The target is a glutaredoxin domain-containing protein from Pentapetalae.

Target sequence, possibly one domain of the protein: MQTPTPTKVHELVAENTVIVFGQRGCCMCYVMKLLLLGLGVNPAIFGLDDGDVEDVSNELLKISGESSVELPVVFVGGKLFGGLERLMAMHITGELVPILKEAKALWL

Starting nanobody, numbered sequentially along the chain: QVQLVESGGGLVQAGGSLRLSCAASGFTETPASMRWYRQAPGKEREWVAAINAILGSTYYADSVKGRFTISRDNAKNTVYLQMNSLKPEDTAVYYCNVIAADPGLDTNNYWGQGTQVTVSA

Structure prediction before any mutation:
Amino acid sequence: MQTPTPTKVHELVAENTVIVFGQRGCCMCYVMKLLLLGLGVNPAIFGLDDGDVEDVSNELLKISGESSVELPVVFVGGKLFGGLERLMAMHITGELVPILKEAKALWL
Amino acid sequence: QVQLVESGGGLVQAGGSLRLSCAASGFTETPASMRWYRQAPGKEREWVAAINAILGSTYYADSVKGRFTISRDNAKNTVYLQMNSLKPEDTAVYYCNVIAADPGLDTNNYWGQGTQVTVSA
């Protein structure tokens, strides 16, 4: 028996050390996945169909406590980390790898 | 069909050098990470080196840092492992590994068949 969409989203965030939420076919989601894989992270990917975007985004807002969210986004250790721009900014400053190590997401 | 073919293994004396190659073909996906692993007899497979296919950053296990260099030739879709100052403990079967992803968000993990490296004292 499948759980409701809100329960499923909460489970996905809780069960996966690194998970990306994005629309299916989104090029930004794909780029984000490639960058994480290249860093030695094996992210879970949850691709949303167009009809589910609003509902899943609302649930992600509830989980994160944020006032807005733009897909695609990554959660690390159950907490909203951000989108592609945030990933790149944190990588450039050298902050991303320590965060991923703390969450035990790196194989390096 | 994706194929990874390793070459360049062989017998070498301690202190010597070898260059391993991994020719990659048949990808419809974009490579994200290209890696070398090795497995010595009676031991688990261990990671040796990686290159980020997007950013070009390279990473090494502590046991090989300073001695091994991973590099890539994008035009030939080939990954290399230059191994210098080889030691008997580097004796293993060396495997090429490519992690690739497609726009449909699938992630695929590809392995080569391996090439034997033997370092004699």
């Amino acid at each position: 028996m499948q759980t409701p969409t809100p329960t499923k989203v909460h489970e996905l965030v809780a069960e996966n050390t690194v998970i990306v939420f994005g629309q299916r076919g989104c090029c930004m989601c794909y780029v984000m996945k490639l960058l994480l894989l290249g860093l030695g992270v094996n992210p879970a990917i949850f691709g949303l169909d167009d009809g589910d975007v609003e509902d899943v985004s609302n649930e992600l807002l509830k989980i994160s406590g944020e006032s807005s969210v733009e897909l695609p986004v990554v959660f690390v250790g159950g907490k909203l980390f951000g989108g592609l721009e945030r990933l790149m900014a944190m990588h450039i400053t050298g902050e991303l790898v320590p965060i991923l190590k703390e969450a035990k997401a790196l194989w390096l | 069909q994706v194929q990874l073919v390793e070459s360049g293994g062989g017998l070498v004396q301690a202190g010597g050098s070898l260059r391993l190659s991994c020719a990659a073909s048949g990808f419809t996906e974009t490579p994200a990470s290209m890696r070398w692993y090795r497995q010595a007899p009676g031991k688990e497979r261990e990671w040796v080196a990686a290159i980020n296919a997007i950013l070009g950053s390279t990473y090494y296990a502590d046991s090989v840092k300073g001695r091994f260099t991973i590099s890539r030739d994008n035009a030939k879709n080939t990954v290399y492992l230059q191994m210098n100052s080889l030691k008997p403990e580097d004796t293993a079967v060396y495997y090429c590994n490519v992690i690739a992803a497609d726009p449909g968000l699938d992630t695929n993990n590809y392995w080569g068949q391996g090439t034997q490296v033997t370092v004699s004292a």

Every structure and binding outcome here comes from prediction, and nothing was measured.

## Round 1: Pro31→Ile

Pro31, in the binder's CDR1, had no lasting contact with the target. With isoleucine there, the design ranked about the same, and the starting design remained the running best. Ile31 also stayed clear of the target, so its hydrophobic side chain probably had nothing to bury itself against.

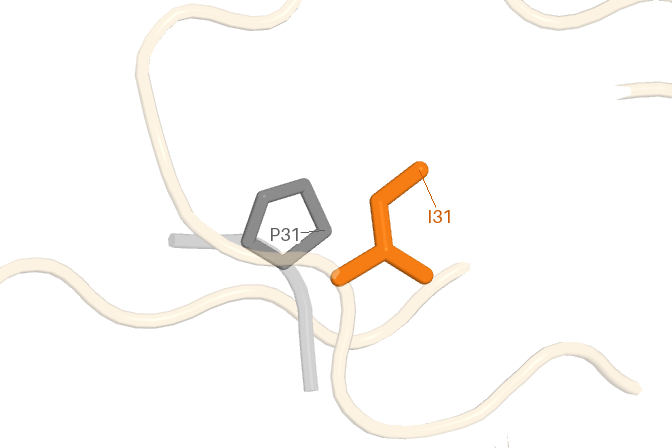
Pro31→Ile, with no target residue near enough to draw; close-ups show the old side chain in gray, the new one in orange and target residues in blue. Only one of the repeated predictions is pictured each time, with dashes for its possible hydrogen bonds; only those that persist from model to model count as bonds in the text.

## Round 2: Ile54→Val

Ile54 in CDR2 lay against the target's Leu34. Shortening it to valine left predicted affinity essentially level, and the change was not kept. The variant could not be placed reliably on the target, so it is unclear whether valine preserved the contact.

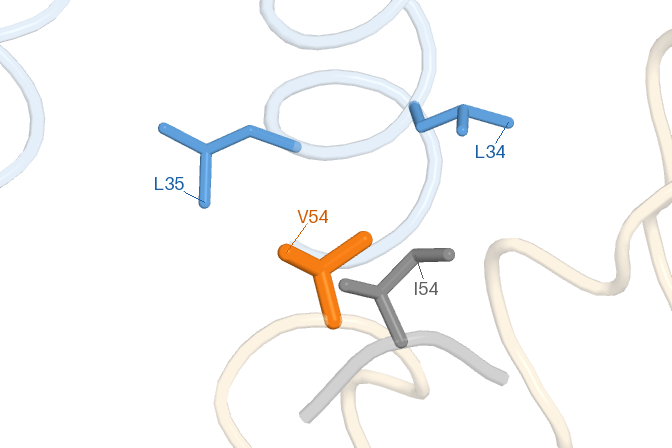
Ile54→Val beside the target's Leu34 and Leu35.

## Round 3: Asp102→Lys

Asp102 in CDR3 only brushed the target's Tyr30. Predicted affinity fell when lysine replaced it, and the change was dropped. No dependable pose emerged. Reversing the charge may have disturbed the loop or been unwelcome near the target's Lys33, but the faint original contact does not explain the loss.

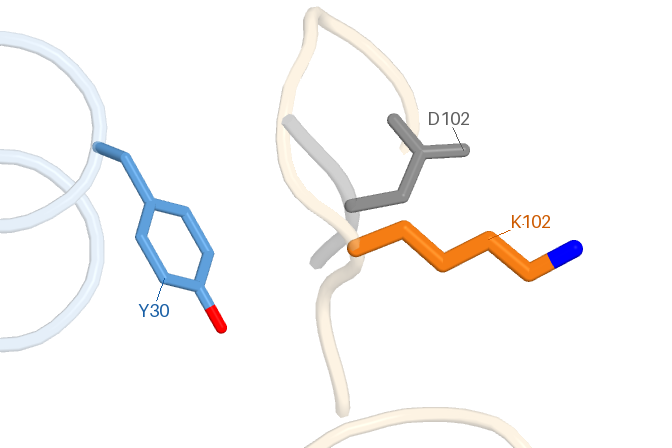
Asp102→Lys beside the target's Tyr30.

## Round 4: Ser33→Thr

Ser33 in CDR1 grazed the target's helical residues Leu37 and Gly38. The threonine variant ranked lower and was set aside. Its pose was uncertain. Threonine keeps the hydroxyl but adds a methyl branch, which suggests there was little spare room so close to the helix.

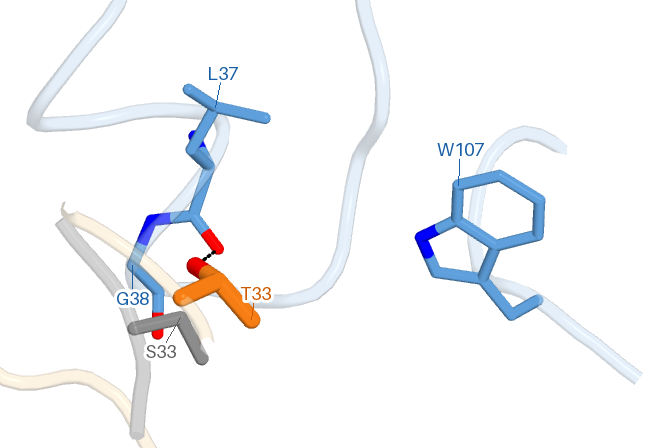
Ser33→Thr with the target's Leu37, Gly38 and Trp107.

## Round 5: Leu105→Gly

Leu105 in CDR3 rested on the target's Ile45, and its backbone formed a hydrogen bond with the target's Lys33. Glycine made no appreciable difference to the ranking, so leucine stayed. Gly105 lost the Ile45 contact but kept the hydrogen bond, suggesting that the main chain mattered more here than the side chain.

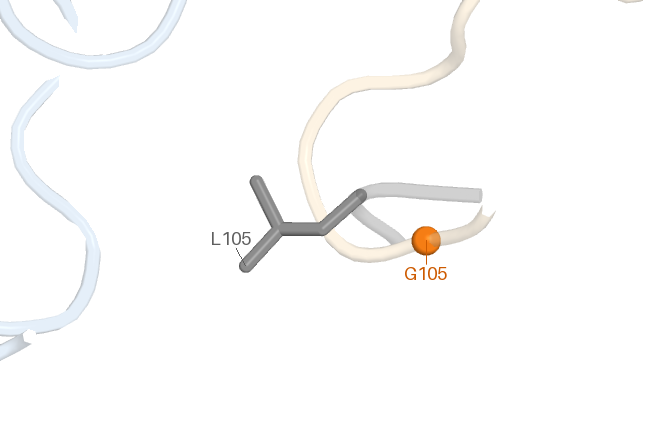
Leu105→Gly, with the old binder laid onto the new pose and no target residue near enough to draw.

## Round 6: Arg35→Lys

The binder's Arg35, in CDR1, leaned on the target's Trp107. Predicted affinity held steady with lysine, and the running best was unchanged. The modelled pose was too uncertain to read. Lysine keeps both the positive charge and a long aliphatic stem, which may have sufficed at this stage.

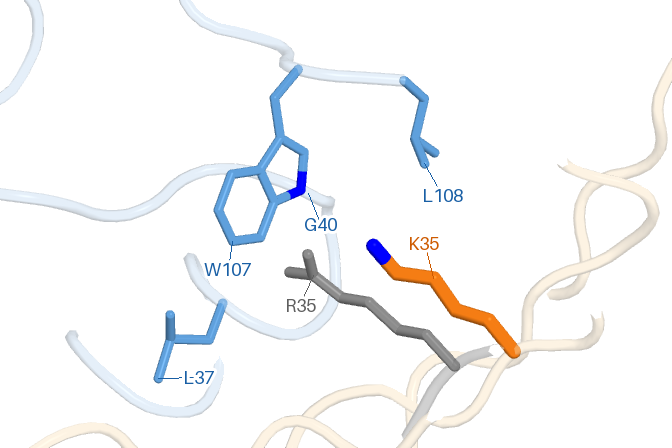
Arg35→Lys with the target's Leu37, Gly40, Trp107 and Leu108.

## Round 7: Tyr59→Leu

Tyr59 in CDR2 made glancing contact with the target's Gly38 and Leu39. With leucine in its place, predicted affinity rose, and the variant became the running best.

Leu59 itself only skimmed the target's Leu39 and Leu108, but the binder's Arg35 gained a hydrogen bond to the backbone of the target's Trp107. The benefit may therefore have been indirect: removing the bulky ring could have let the target's C-terminal tail settle against the nanobody.

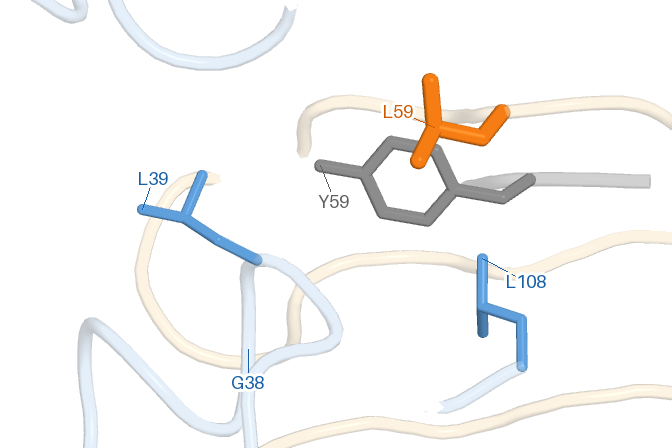
Tyr59→Leu with the target's Gly38, Leu39 and Leu108.

## Round 8: Leu55→Arg

Leu55 in CDR2 nestled against the target's Leu35 and His91. Arginine sent predicted affinity sharply down and was rejected. The prediction gave no trustworthy pose. A long, charged side chain was probably a poor match for this largely nonpolar patch, where it would give up water without an obvious acidic partner.

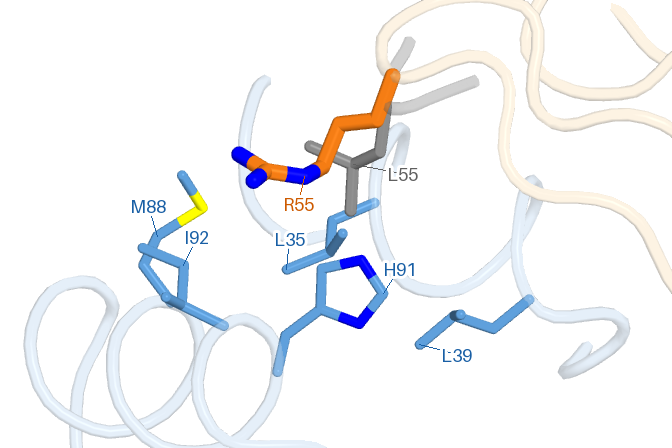
Leu55→Arg among the target's Leu35, Leu39, Met88, His91 and Ile92.

## Round 9: Ser33→Asp

Ser33, lightly touching the target's Leu37 and Gly38, was next changed to aspartate. This design ranked far lower than the running best and was discarded. Its placement was unresolved. As with threonine, extra bulk was a likely problem, here compounded by a negative charge facing nonpolar surface and backbone carbonyls.

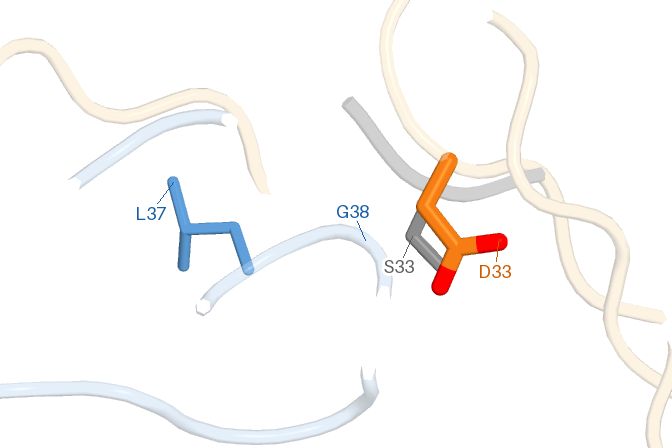
Ser33→Asp near the target's Leu37 and Gly38, with the variant laid onto the earlier design's pose.

## Round 10: Asn52→Tyr and Thr107→Asp

Asn52 in CDR2 sat against the target's Gly38 and hydrogen-bonded to its backbone. Thr107 in CDR3 hydrogen-bonded to the target's Lys33 and lay against Leu37. Changing them together, to tyrosine and aspartate respectively, brought a steep fall in predicted affinity, and neither was kept.

No reliable pose was found, and the blame cannot be divided. Tyrosine may have been too large for the space by Gly38. Aspartate could in principle pair with Lys33, but it lacks threonine's methyl group for the neighbouring leucine.

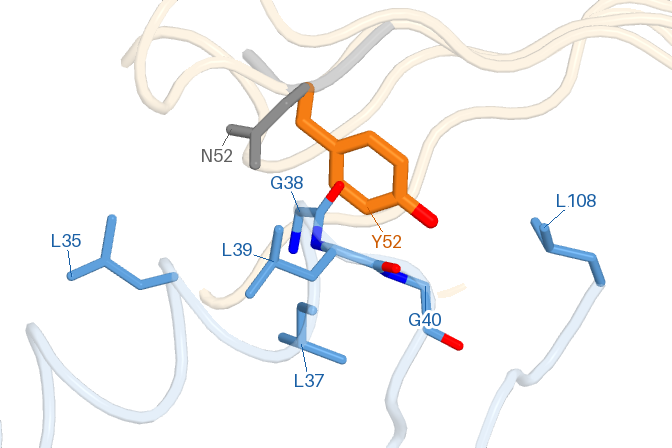
Asn52→Tyr near the target's Leu35, Leu37, Gly38, Leu39, Gly40 and Leu108, with the variant laid onto the earlier design's pose.

## Round 11: Ala32→Gln

Ala32 in CDR1 fitted against the target's Leu34 and Leu37. The glutamine variant ranked much lower, so alanine stayed. The resulting complex was poorly defined. A methyl group probably filled the available space already, leaving a longer, polar side chain nowhere to go without pushing the proteins apart.

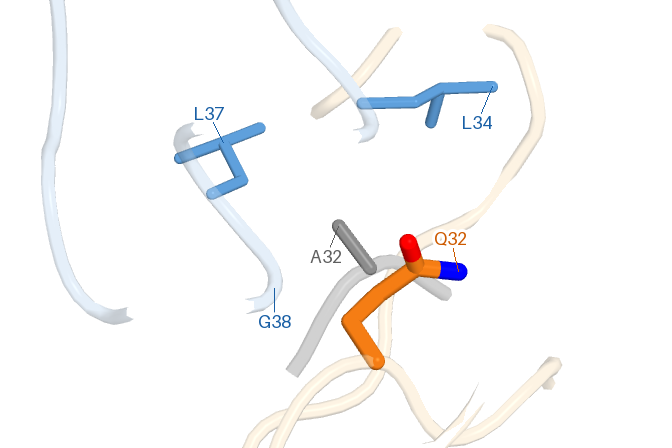
Ala32→Gln with the target's Leu34, Leu37 and Gly38.

## Round 12: Thr30→Ile and Asn109→Ser

The binder's Thr30, in CDR1, hydrogen-bonded to the target's Tyr30 and touched Leu34, while Asn109 in CDR3 just reached the target's Trp107. With isoleucine at 30 and serine at 109, the design ranked higher, and both changes entered the running best.

Ile30 traded the hydrogen bond for nonpolar contact with Tyr30 and stayed against Leu34. Ser109 had no persistent contact. Better hydrophobic packing at position 30 is a plausible explanation, although neither change was tested alone.

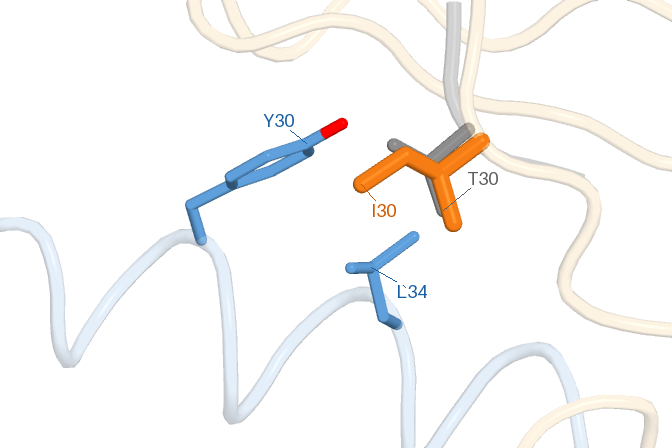
Thr30→Ile against the target's Tyr30 and Leu34.

## Round 13: Leu55→Ile and Leu59→Tyr

In the running best, Leu55 contacted the target's Leu35, Met88 and His91, and Leu59 contacted Val97. Isoleucine at 55, together with a return to tyrosine at 59, lowered predicted affinity. Both leucines were retained.

Ile55 kept Leu35 and His91 but lost Met88, and Tyr59 merely grazed the target's Gly38, Leu39, His91 and Val97. New contacts elsewhere, from the binder's Arg35 to the target's Trp107 and from Ile54 to the target's Leu34, did not compensate. Tyrosine had already compared poorly in round 7, so the loss need not have come from isoleucine.

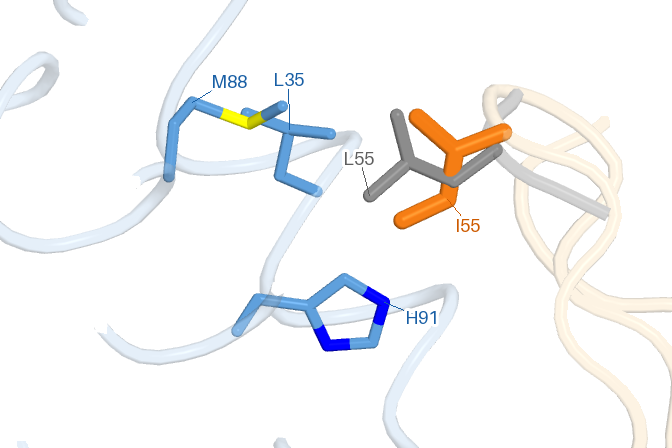
Leu55→Ile with the target's Leu35, Met88 and His91.

## Round 14: Thr107→Leu

The binder's Thr107 hydrogen-bonded to the target's Lys33 while lying against the target's Leu37 and Trp107. Predicted affinity dropped heavily with leucine, and the change was rejected. The variant had no well-defined pose. Leucine is larger and cannot form that side-chain hydrogen bond. Threonine probably suited this mixed site by offering both a hydroxyl and a methyl group in a small volume.

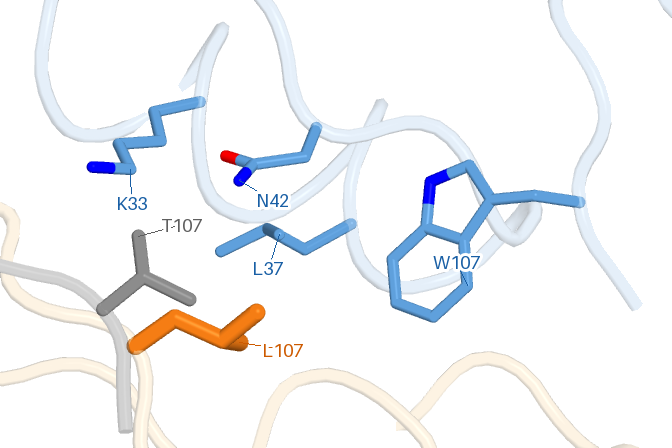
Thr107→Leu with the target's Lys33, Leu37, Asn42 and Trp107.

## Round 15: Asn52→His

Asn52 still lay against the target's Gly38, hydrogen-bonded to its backbone. Histidine raised predicted affinity and was carried forward in a new running best.

His52 bonded instead to the backbone of the target's Leu35, and its ring contacted Leu35, Gly38 and Leu39. Nearby, the binder's Ile54 shifted from the target's Leu35 to Leu34. Glycine leaves a shallow hollow on a helix, and the compact imidazole probably covered it more fully while still providing a polar anchor.

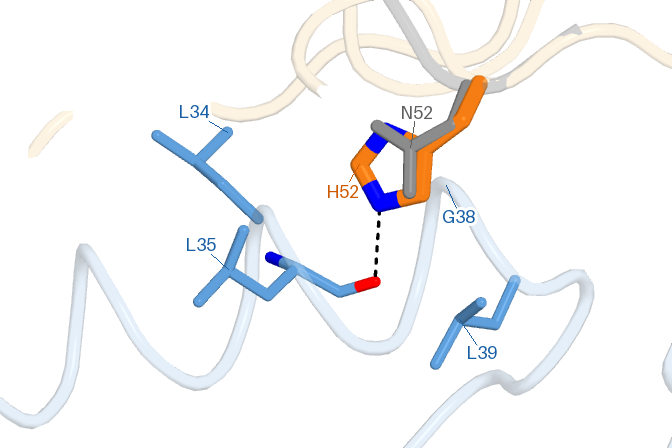
Asn52→His with the target's Leu34, Leu35, Gly38 and Leu39.

## Round 16: Asn108→Tyr

Asn108 in CDR3 made no consistent contact with the target. The tyrosine variant ranked higher and took over as the running best. Tyr108 did not engage the target either, although the binder's Leu105 gained a contact with the target's Cys29. Tyrosine may have influenced the shape of CDR3, but its own contacts offer no explanation.

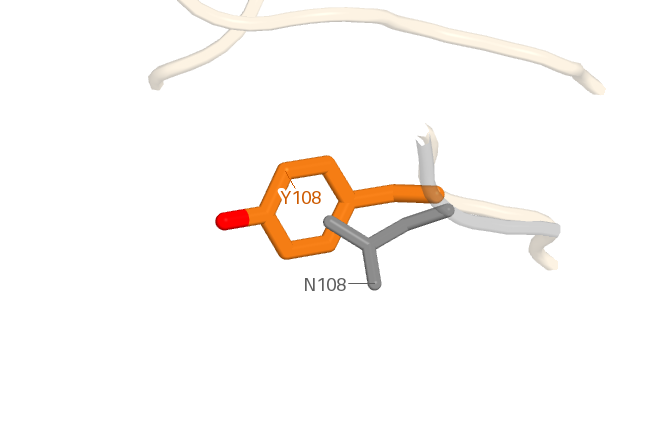
Asn108→Tyr, with no target residue near enough to draw.

## Round 17: Ala50→Lys and Asp102→Pro

Ala50 in CDR2 lightly touched the target's Leu108, and Asp102 in CDR3 brushed the target's Tyr30. With lysine at 50 and proline at 102, the design ranked far lower, and both changes were dropped. No convincing pose was obtained. Lysine may have crowded the target's hydrophobic tail, or proline may have distorted CDR3; their effects cannot be separated.

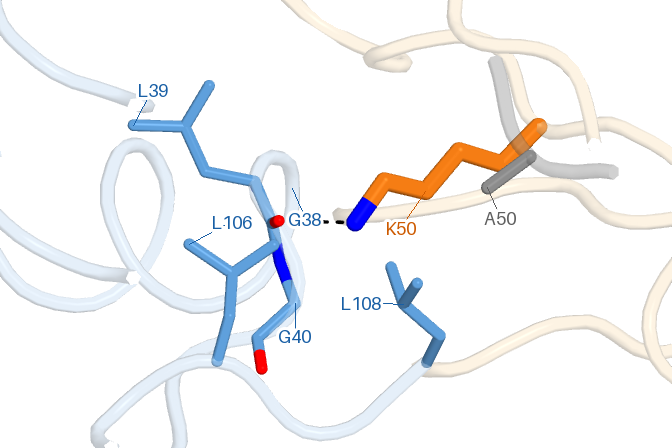
Ala50→Lys with the target's Gly38, Leu39, Gly40, Leu106 and Leu108.

## Round 18: Leu59→Val

Leu59 was in light contact with the target's Leu39, Val97 and Leu108. Predicted affinity fell with valine, so leucine stayed.

Val59 grazed only Leu108. The binder also lost the hydrogen bonds from Arg35 to the backbone of the target's Trp107 and from Ser57 to the target's His91, along with the contact between its framework Tyr37 and the target's Leu108. With tyrosine apparently too bulky and valine too short, leucine seems to have been the right size to support the surrounding contacts.

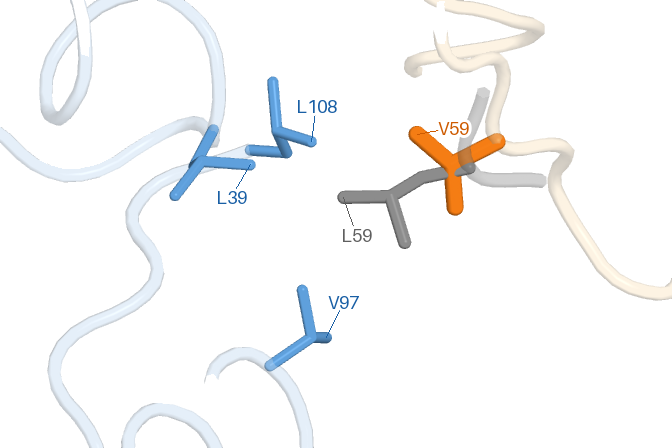
Leu59→Val with the target's Leu39, Val97 and Leu108.

## Round 19: Ile30→Thr and His52→Phe

Ile30 lay against the target's Tyr30 and Leu34. His52 contacted the target's Leu35, Gly38 and Leu39 and hydrogen-bonded to the Leu35 backbone. Restoring threonine at 30 while placing phenylalanine at 52 caused a large fall in predicted affinity, and the running best stood.

Thr30 recovered its hydrogen bond to Tyr30 and still touched Leu34. Phe52 stayed against Gly38 and Leu39 but lost both the bond and the contact with the target's Leu35, from which the binder's Leu55 also withdrew. A ring without a hydrogen-bond donor may have suited the site poorly, though the change at 30 could share the blame.

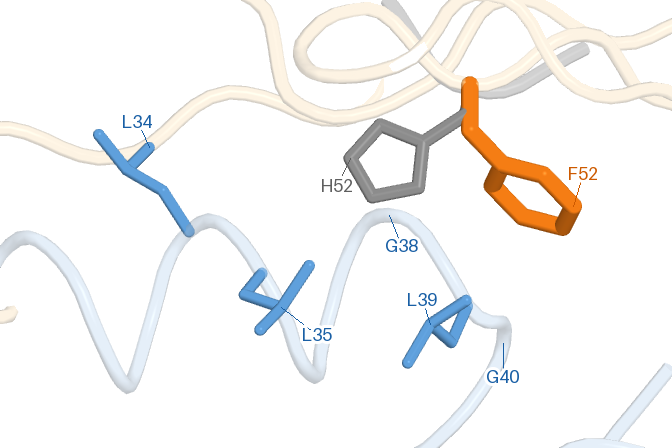
His52→Phe with the target's Leu34, Leu35, Gly38, Leu39 and Gly40.

## The final design

The best design overall came from round 16 and carried Thr30→Ile, Asn52→His, Tyr59→Leu, Asn108→Tyr and Asn109→Ser. It ranked far higher than the start, and its interface was predicted with confidence.

Final sequence: QVQLVESGGGLVQAGGSLRLSCAASGFTEIPASMRWYRQAPGKEREWVAAIHAILGSTLYADSVKGRFTISRDNAKNTVYLQMNSLKPEDTAVYYCNVIAADPGLDTYSYWGQGTQVTVSA

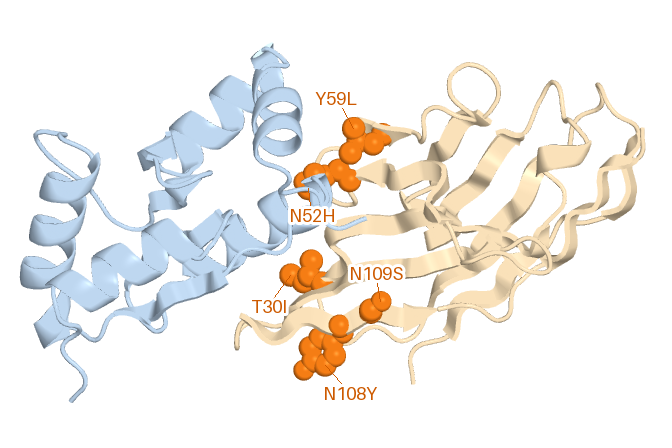
The whole final complex, with the target in pale blue, the binder in pale orange and the side chains that differ from the start as orange spheres.

## What this target wants from a binder

The predictions favor close nonpolar packing over the target's helical surface from Tyr30 to Leu39, secured by well-placed hydrogen bonds. On the binder, that means tiny Ala32 against the target's Leu34 and Leu37, small Ser33 beside Gly38, and Leu55 against Leu35, Met88 and His91. Ile30 also fits this pattern, though it was never isolated. Where polar and nonpolar groups meet, the favored side chains serve both: His52 covers the target's Gly38 and bonds to the Leu35 backbone, while Thr107 bonds to Lys33 and touches Leu37 and Trp107.

In the model, the target's tail is held by the binder's Arg35, Tyr37 and Trp47, apparently helped by medium-sized leucine at 59. CDR3 adds backbone bonds from Ala101 and Leu105 to the target's Tyr30 and Lys33, respectively. Tyrosine at binder position 108 is favored for unclear reasons, and the single substitutions tried at 31, 35, 54 and 105 made little difference.

The predictions argue against extra bulk at binder positions 32 and 33, arginine at 55, lysine at 102, leucine at 107, and tyrosine or valine at 59. Tyrosine or phenylalanine at 52, lysine at 50, proline at 102 and aspartate at 107 are also suspect, but each was tried only alongside another change.